Client: The target is a bacterial acyl carrier protein: MEIEPKIRAYIAENLLFSDDGFTYSDEASFLQEGIVDSIGVMELVNFIEREFGLAVQDHELIPDNLDSVAQIAAYVRRKKAA

The starting antibody Fv, numbered sequentially along its heavy chain (HC) and light chain (LC), is: VH: DVQLQESGPSLVKPSQTLSLTCSVTGDSINSRFWSWIRKFPGNRLEYMGYVIGGMYTLYNPSLKSRISITRDTSKNQYYLDLNSVTTEDTATYYCANLAEDYWGQGTLVTVSA VL: DIVLTQSPATLSVTPGNSVSLSCRASQSIGKKVHWYQQKSHESPRLLIKYASQLQSGIPSRFRGRGRGTRFRLSINSVETEDFGMYFCQQSRGNDDTFGGGTKLEIK

Predicted starting complex, target first:
Amino acid sequence: MEIEPKIRAYIAENLLFSDDGFTYSDEASFLQEGIVDSIGVMELVNFIEREFGLAVQDHELIPDNLDSVAQIAAYVRRKKAA
Amino acid sequence: DVQLQESGPSLVKPSQTLSLTCSVTGDSINSRFWSWIRKFPGNRLEYMGYVIGGMYTLYNPSLKSRISITRDTSKNQYYLDLNSVTTEDTATYYCANLAEDYWGQGTLVTVSA
Amino acid sequence: DIVLTQSPATLSVTPGNSVSLSCRASQSIGKKVHWYQQKSHESPRLLIKYASQLQSGIPSRFRGRGRGTRFRLSINSVETEDFGMYFCQQSRGNDDTFGGGTKLEIK
């Protein structure tokens, strides 16, 4: 369970600036909740690449992979299994 | 170095579609995020929208019925289409990556009969 | 829509003096405000993101602060290269907007 806690911590600190941590469900939409924005979306992608040691391809930059903690975690697991 | 160049018509008639191209050149750019911003006479800026990876788009709600932002990866180009323009669309148009602070030089488009 | 109101519209200052520029949001945007400078005949340049994060290559005389609905950009000891337009931008969700700008000019 190393993946989801890292994603939650990054978002709480760098995109929410929250003293209370990540208070949304892992399924909450980043776009709908205003968690990720035009400034922060590529920072999030860069975090994923750096933290999990993988390359995010252009065709993988889609909401189904990036719009929630759960979706990112599933994406990371798929990339590491390949 | 990274260079951004807007291109397209400088004069468009009302009711037509304004189409602009942003050409991106440079050795090490890993920019997959591109946006369009315009500056009206009187120095007011408006964020128009963005594309990530060519498929993930988000538009300013005031424009979403008229705007399309697309990408051609084989040409490393990004496009703006704005339908049904009026004289109120006269502005300087910039392509930009706001997250990494890359901007084109801007191109003035005048909408006039 | 989230409206950003910048004040003053114009600010005249003698080089060496300090100024503070205001940006007010019509509803809470947390820290999702960013400050840009645009000099005559140039493209905008990002100074500060997320209210207070000074960008690389920007002089330390620039400082941003604020949270919620009230934000300020301070410039300590204004230099002649600082004159120009300053814009705030909010990025809460997909509802980005810019303020109307403050013109910083020589007194």
């Amino acid at each position: 369970m190393e993946i989801e806690p890292k994603i939650r911590a990054y978002i709480a600190e760098n995109l929410l600036f929250s003293d209370d941590g990540f208070t949304y469900s892992d399924e909450a939409s980043f776009l709908q909740e205003g968690i990720v924005d035009s400034i922060g979306v590529m920072e999030l992608v860069n975090f994923i690449e750096r933290e999990f040691g993988l390359a995010v391809q252009d065709h993988e930059l889609i909401p189904d992979n990036l719009d929630s903690v759960a979706q990112i975690a599933a994406y990371v697991r798929r990339k590491k299994a390949a | 170095d990274v260079q951004l160049q807007e291109s397209g018509p400088s004069l468009v008639k009302p009711s037509q579609t304004l189409s602009l191209t942003c050409s991106v050149t440079g050795d090490s750019i890993n920019s997959r995020f591109w946006s369009w911003i315009r500056k009206f006479p009187g120095n007011r800026l408006e964020y128009m929208g963005y594309v990530i990876g060519g498929m993930y788009t988000l538009y300013n709600p005031s424009l979403k019925s008229r705007i399309s932002i697309t990408r051609d990866t084989s040409k490393n180009q990004y496009y703006l289409d704005l339908n049904s323009v009026t004289t109120e669309d006269t502005a300087t148009y910039y392509c930009a990556n706001l997250a990494e602070d890359y901007w084109g030089q801007g191109t003035l488009v005048t909408v006039s009969a | 829509d989230i409206v950003l109101t910048q004040s003053p519209a114009t600010l005249s200052v003698t080089p060496g003096n300090s100024v503070s520029l205001s940006c007010r949001a019509s509803q809470s945007i947390g820290k999702k405000v960013h400050w840009y400078q645009q000099k005559s005949h140039e493209s905008p340049r990002l100074l500060i993101k997320y209210a207070s994060q000074l960008q690389s290559g920007i002089p330390s005389r620039f400082r941003g602060r604020g949270r919620g609905t009230r934000f300020r950009l301070s410039i300590n000891s204004v230099e002649t290269e600082d004159f120009g337009m300053y814009f705030c931008q909010q990025s809460r969700g997909n509802d980005d907007t810019f303020g109307g700008g403050t013109k910083l000019e020589i007194k």

Consultant: All structures and binding effects here are a prediction model's plausible guesses, not measurements.

Client: What does HC A99->W + LC K49->Y + LC Y50->K do?

Consultant: HC A99 grazes target S38 and I39, LC K49 forms a salt bridge with target E43, and LC Y50 contacts target F17, D37, I39 and G40. The mutant is predicted to bind more weakly, so the start remains our reference. The tryptophan reaches target I39, M42, E43 and N46, and the new lysine takes over the salt bridge, but LC Y49 finds no stable partner. Losing the LC Y50 contacts may outweigh the gains, though no mutation is isolated.

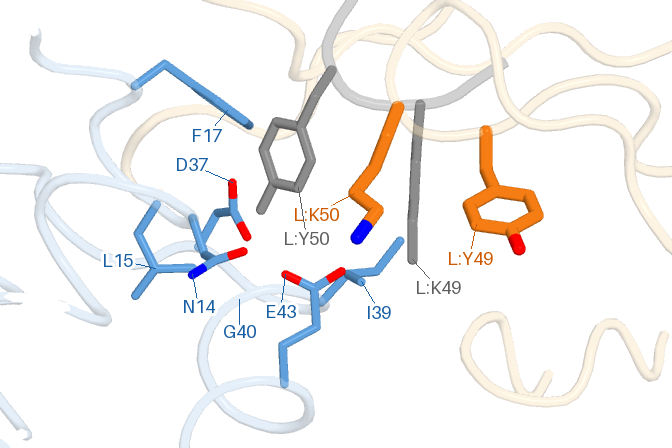
LC Y50->K and LC K49->Y near target F17, D37 and E43, with old side chains gray, new ones orange and target residues blue. These views use one predicted model apiece and draw its polar contacts as dashes; the text goes by what most predictions agree on, which may be fewer bonds.

Client: What about HC Y56->F?

Consultant: This CDR-H2 tyrosine rests against target P63. Predicted affinity is essentially unchanged, and the reference stays. Phenylalanine keeps that contact and adds target L31, so the hydroxyl seems dispensable.

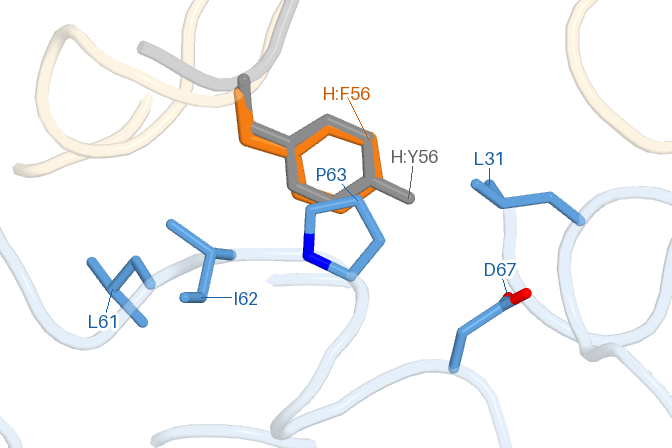
HC Y56->F beside target L31 and P63.

Client: And LC K49->W?

Consultant: This replaces the framework lysine paired with target E43, and is expected to reduce affinity. Tryptophan lies against target I39 and E43, but the salt bridge goes, as does the one between LC K32 and target D37. Packing apparently cannot replace charge pairing on this acidic surface.

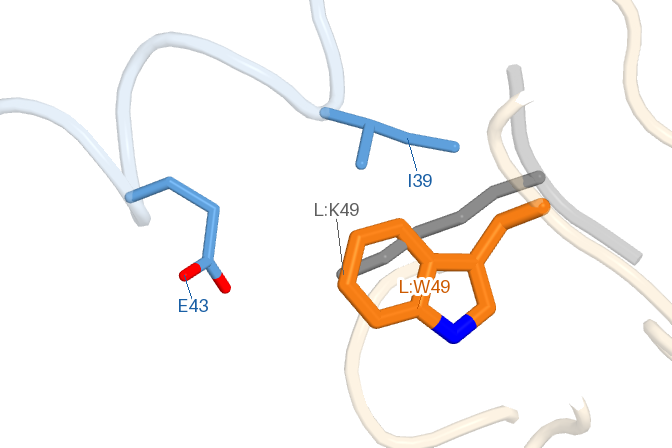
LC K49->W with target I39 and E43.

Client: How does HC R32->K fare?

Consultant: The CDR-H1 arginine forms salt bridges with target E49 and D58, hydrogen-bonds to the V56 backbone and leans on L61. The mutant is a poorer predicted binder. Lysine only brushes target M42, suggesting that arginine's reach and multiple hydrogen-bond donors matter beyond its charge.

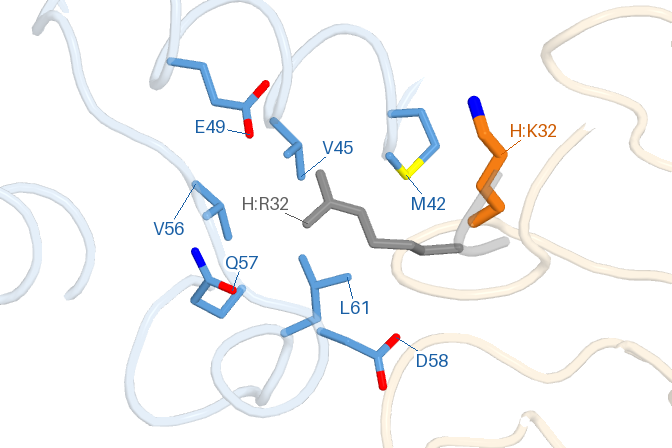
HC R32->K among target M42, E49, V56 and D58.

Client: And HC R32->N at the same position?

Consultant: The same links to target E49, V56, D58 and L61 are involved. Predicted affinity decreases, so arginine stays. The pose shifts, asparagine makes a backbone-to-backbone hydrogen bond with target L61, and target D58 loses its salt bridge to HC R71 while nearing HC D27. That meeting of negative charges probably adds to the cost.

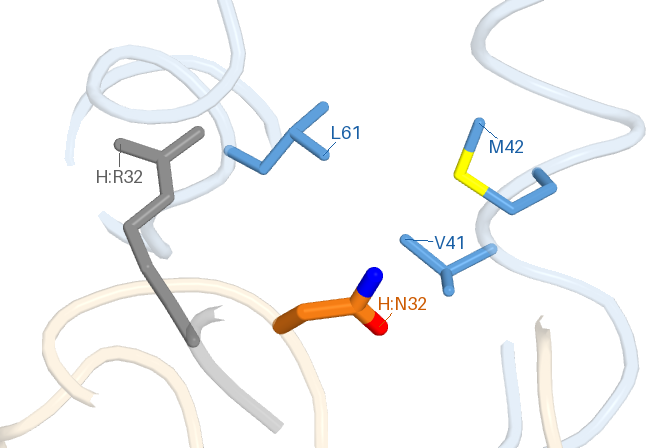
HC R32->N near target V41, M42 and L61, with the old binder laid onto the new pose.

Client: What happens with HC Y56->D?

Consultant: Here the ring on target P63 gives way to a short acid. The calculation strongly disfavors it. No reliable pose emerges, so there are no contacts to interpret, but a carboxylate plausibly suits this nonpolar patch badly.

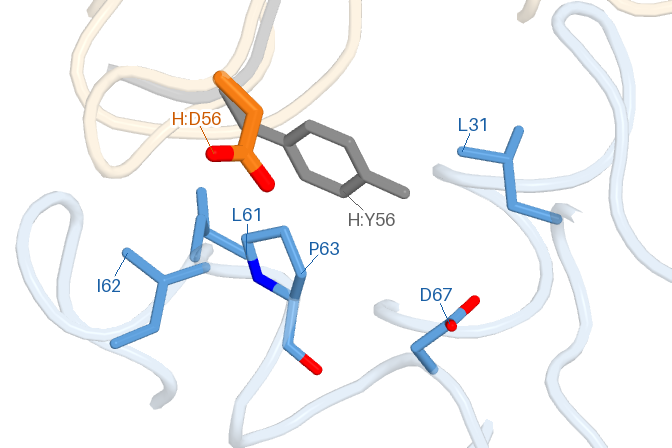
HC Y56->D laid onto the earlier design's pose, near target L31, P63 and D67.

Client: What about LC H34->P?

Consultant: The histidine, at the end of CDR-L1, touches target I39. This mutant is predicted to bind far more weakly. Its placement on the target is uncertain; proline, which restricts the backbone and lacks an amide hydrogen, may distort the strand supporting the loop.

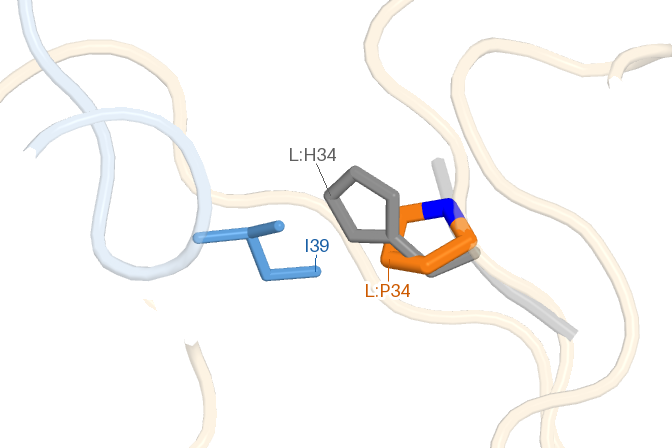
LC H34->P next to target I39.

Client: What comes of HC F33->V?

Consultant: The CDR-H1 phenylalanine sits against target S38, V41 and M42. Predicted affinity increases, and this becomes the reference. Valine keeps only the S38 contact, while HC N30 and HC S31 engage target D58 and HC Y47 hydrogen-bonds to target S38. A smaller side chain may let its neighbors settle against the target, although HC R32 loses its hold on target V56 and L61.

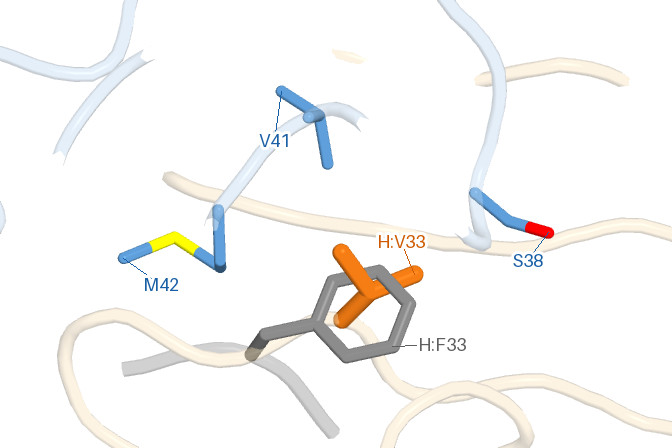
HC F33->V facing target S38, V41 and M42.

Client: On that background, what does HC S31->G do?

Consultant: The serine hydrogen-bonds to target D58 through its own backbone. The mutation is disfavored by the calculation. Glycine keeps that bond, so the local contact offers no explanation. Extra loop flexibility may be responsible, and some contacts elsewhere disappear, including HC Y47 with target S38.

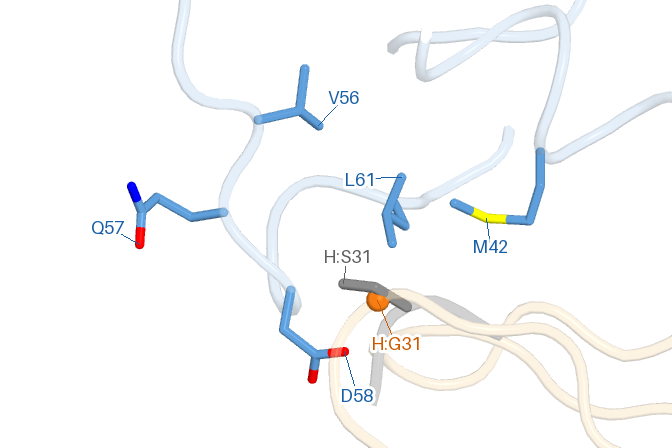
HC S31->G near target Q57, D58 and L61.

Client: How about HC V33->I + LC S91->F + LC R92->A?

Consultant: HC V33 touches target S38, while in CDR-L3, S91 and R92 hydrogen-bond to target D37 and Y24 respectively. The combination is expected to reduce affinity and is dropped. Isoleucine adds target M42, phenylalanine covers target V36 and D37, and alanine skims target E33 and G34. Both hydrogen bonds vanish, along with the contacts gained through HC F33->V. Added bulk or lost polar bonds could be responsible, but the effects cannot be separated.

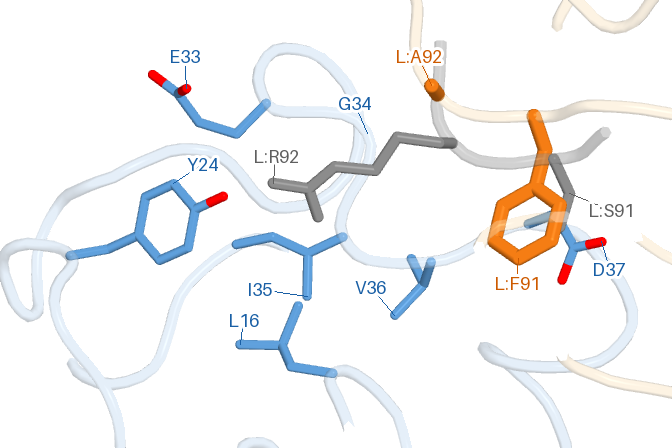
LC S91->F and LC R92->A with target Y24, V36 and D37.

Client: And HC N30->A + LC G30->N + LC K32->R?

Consultant: HC N30 lies against target D58, and LC G30 has no lasting contact. LC K32 pairs with target D37 and hydrogen-bonds to the L15 and I35 backbones. The mutant is predicted to bind more tightly, and all three mutations carry forward. Alanine still touches target D58, the new asparagine bonds to the target L16 backbone, and arginine keeps lysine's partners while adding the target G34 backbone. Fuller backbone hydrogen bonding from CDR-L1 is a likely reason, though no single mutation can take the credit.

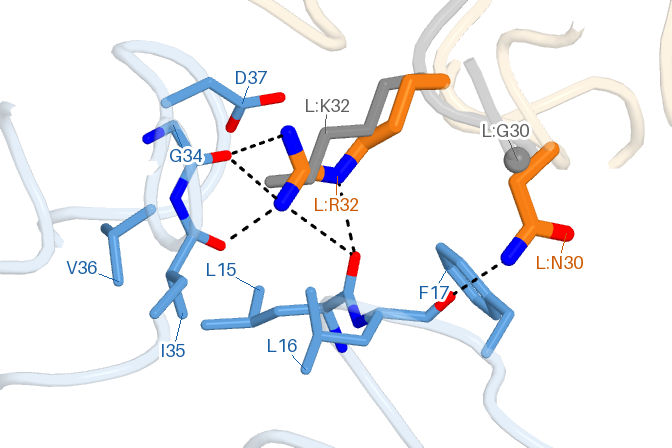
LC K32->R and LC G30->N beside target L15, L16, G34 and D37.

Client: What does HC I52->L change?

Consultant: This CDR-H2 isoleucine meets a hydrophobic patch of target V41, M42 and L61. The mutant is a better predicted binder and becomes the reference. Leucine touches the same residues, and HC V33 now reaches target M42. Moving the side-chain branch outward may simply fit the surface better.

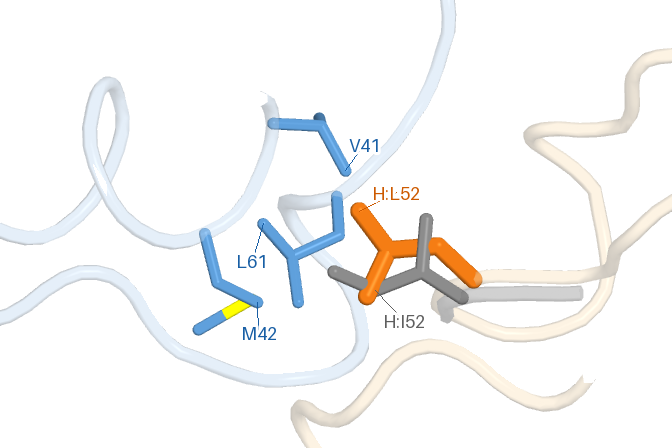
HC I52->L against target V41, M42 and L61.

Client: What about HC S31->R + HC L52->P + LC Y50->W?

Consultant: HC S31 has its backbone bond to target D58, HC L52 covers that hydrophobic patch, and LC Y50 contacts target F17, D37, I39 and G40. Predicted affinity decreases sharply, so the reference stands. Arginine gains a salt bridge to target E49 and tryptophan a hydrogen bond to target E43, but proline leaves the patch and HC Y56 loses target I62 and L66. Disruption of CDR-H2 is a reasonable suspect, although the proline is not tested alone.

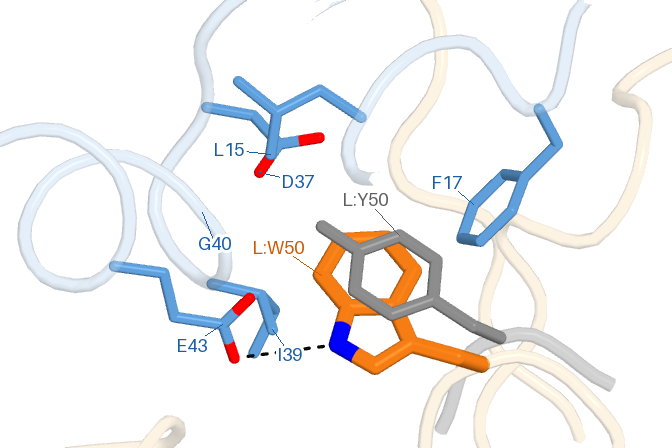
LC Y50->W among target F17, D37, I39 and E43.

Client: How does LC S91->A fare?

Consultant: The serine touches target D37 and hydrogen-bonds to it. Alanine is favored by the calculation and joins the reference. It only grazes target G34 and D37, and D37 also loses its salt bridge with LC R32 and its hydrogen bond with LC Y50. Meanwhile HC V33 meets target S38, HC Y50 meets target D37, and HC Y56 bonds to the target L66 backbone. The contacts do not clearly explain the result; perhaps the smaller residue lets the heavy chain seat better.

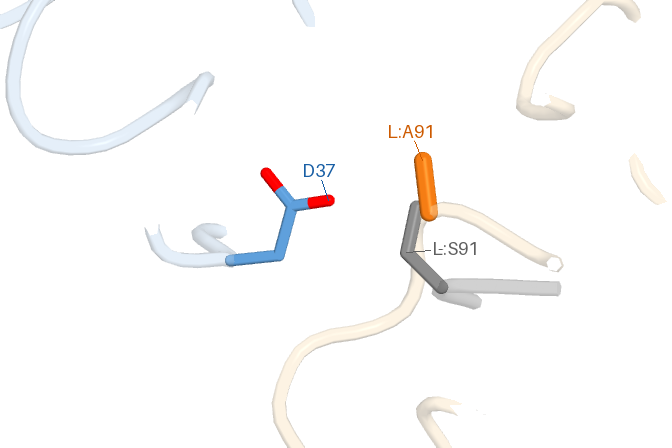
LC S91->A beside target D37.

Client: And LC R92->K?

Consultant: In the current reference, this arginine just brushes target G34. Predicted binding is about the same, so arginine stays. Lysine makes similarly faint contact with target E33 and G34, suggesting that neither side chain contributes much in this pose.

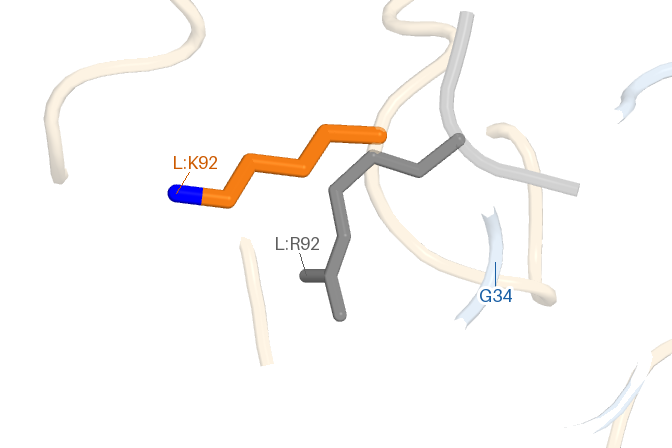
LC R92->K near target G34.

Client: What does HC Y56->F do on this background?

Consultant: The tyrosine now contacts target L31, V41, I62, P63 and L66, and hydrogen-bonds to the L66 backbone. The calculation shows no real preference, and tyrosine is retained. Phenylalanine preserves the packing without the hydrogen bond, which again points to the ring as the useful part.

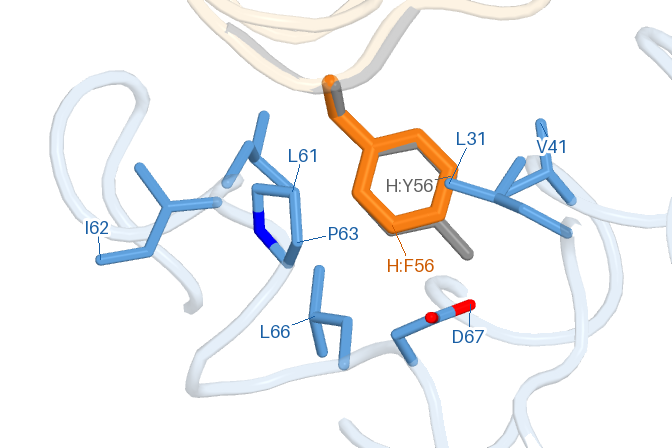
HC Y56->F surrounded by target L31, V41, I62, P63 and L66.

Client: Which design is best overall?

Consultant: The one carrying HC N30->A + HC F33->V + HC I52->L + LC G30->N + LC K32->R + LC S91->A. It is a far better predicted binder than the start, with a confidently modelled interface: VH: DVQLQESGPSLVKPSQTLSLTCSVTGDSIASRVWSWIRKFPGNRLEYMGYVLGGMYTLYNPSLKSRISITRDTSKNQYYLDLNSVTTEDTATYYCANLAEDYWGQGTLVTVSA VL: DIVLTQSPATLSVTPGNSVSLSCRASQSINKRVHWYQQKSHESPRLLIKYASQLQSGIPSRFRGRGRGTRFRLSINSVETEDFGMYFCQQARGNDDTFGGGTKLEIK

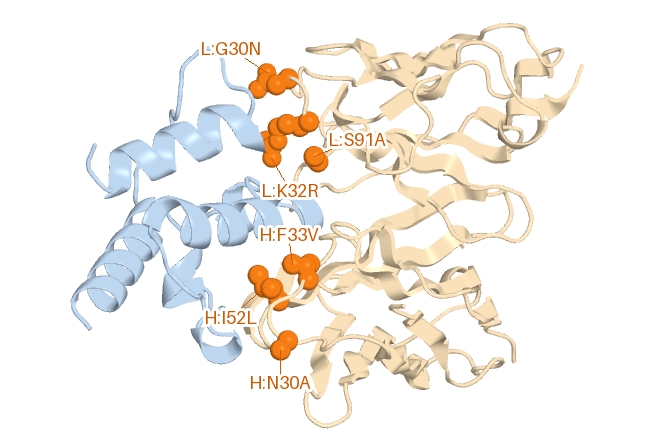
The whole final complex, with the target pale blue, the binder pale orange and side chains that differ from the start as orange spheres.

Client: So what does this target want from a binder?

Consultant: The predictions favor well-fitted nonpolar side chains on the heavy chain: a compact valine at HC 33 against target S38, V41 and M42, leucine at HC 52 against target V41 and L61, and an aromatic ring at HC 56 against target L31, I62, P63 and L66.

On the light chain, they favor hydrogen-bond donors at LC 30 and LC 32 for the target backbone at L15 to F17, G34 and I35, though the evidence comes from a combined mutant. They also favor a small alanine at LC 91 and keeping LC H34 beside target D37 and I39. Positive framework residues complement the acidic surface, with LC K49, LC R67 and HC R71 pairing with target E43, D19 and D58 respectively.

The calculation disfavors an acid at HC 56, proline at LC 34 and possibly HC 52, glycine at HC 31, and an aromatic in place of LC K49. It also prefers arginine at HC 32 in the starting design, although that residue's contacts do not persist in the final one. Adding bulk merely to gain contacts is best avoided, since several such mutants touch new target residues and are still poorer predicted binders.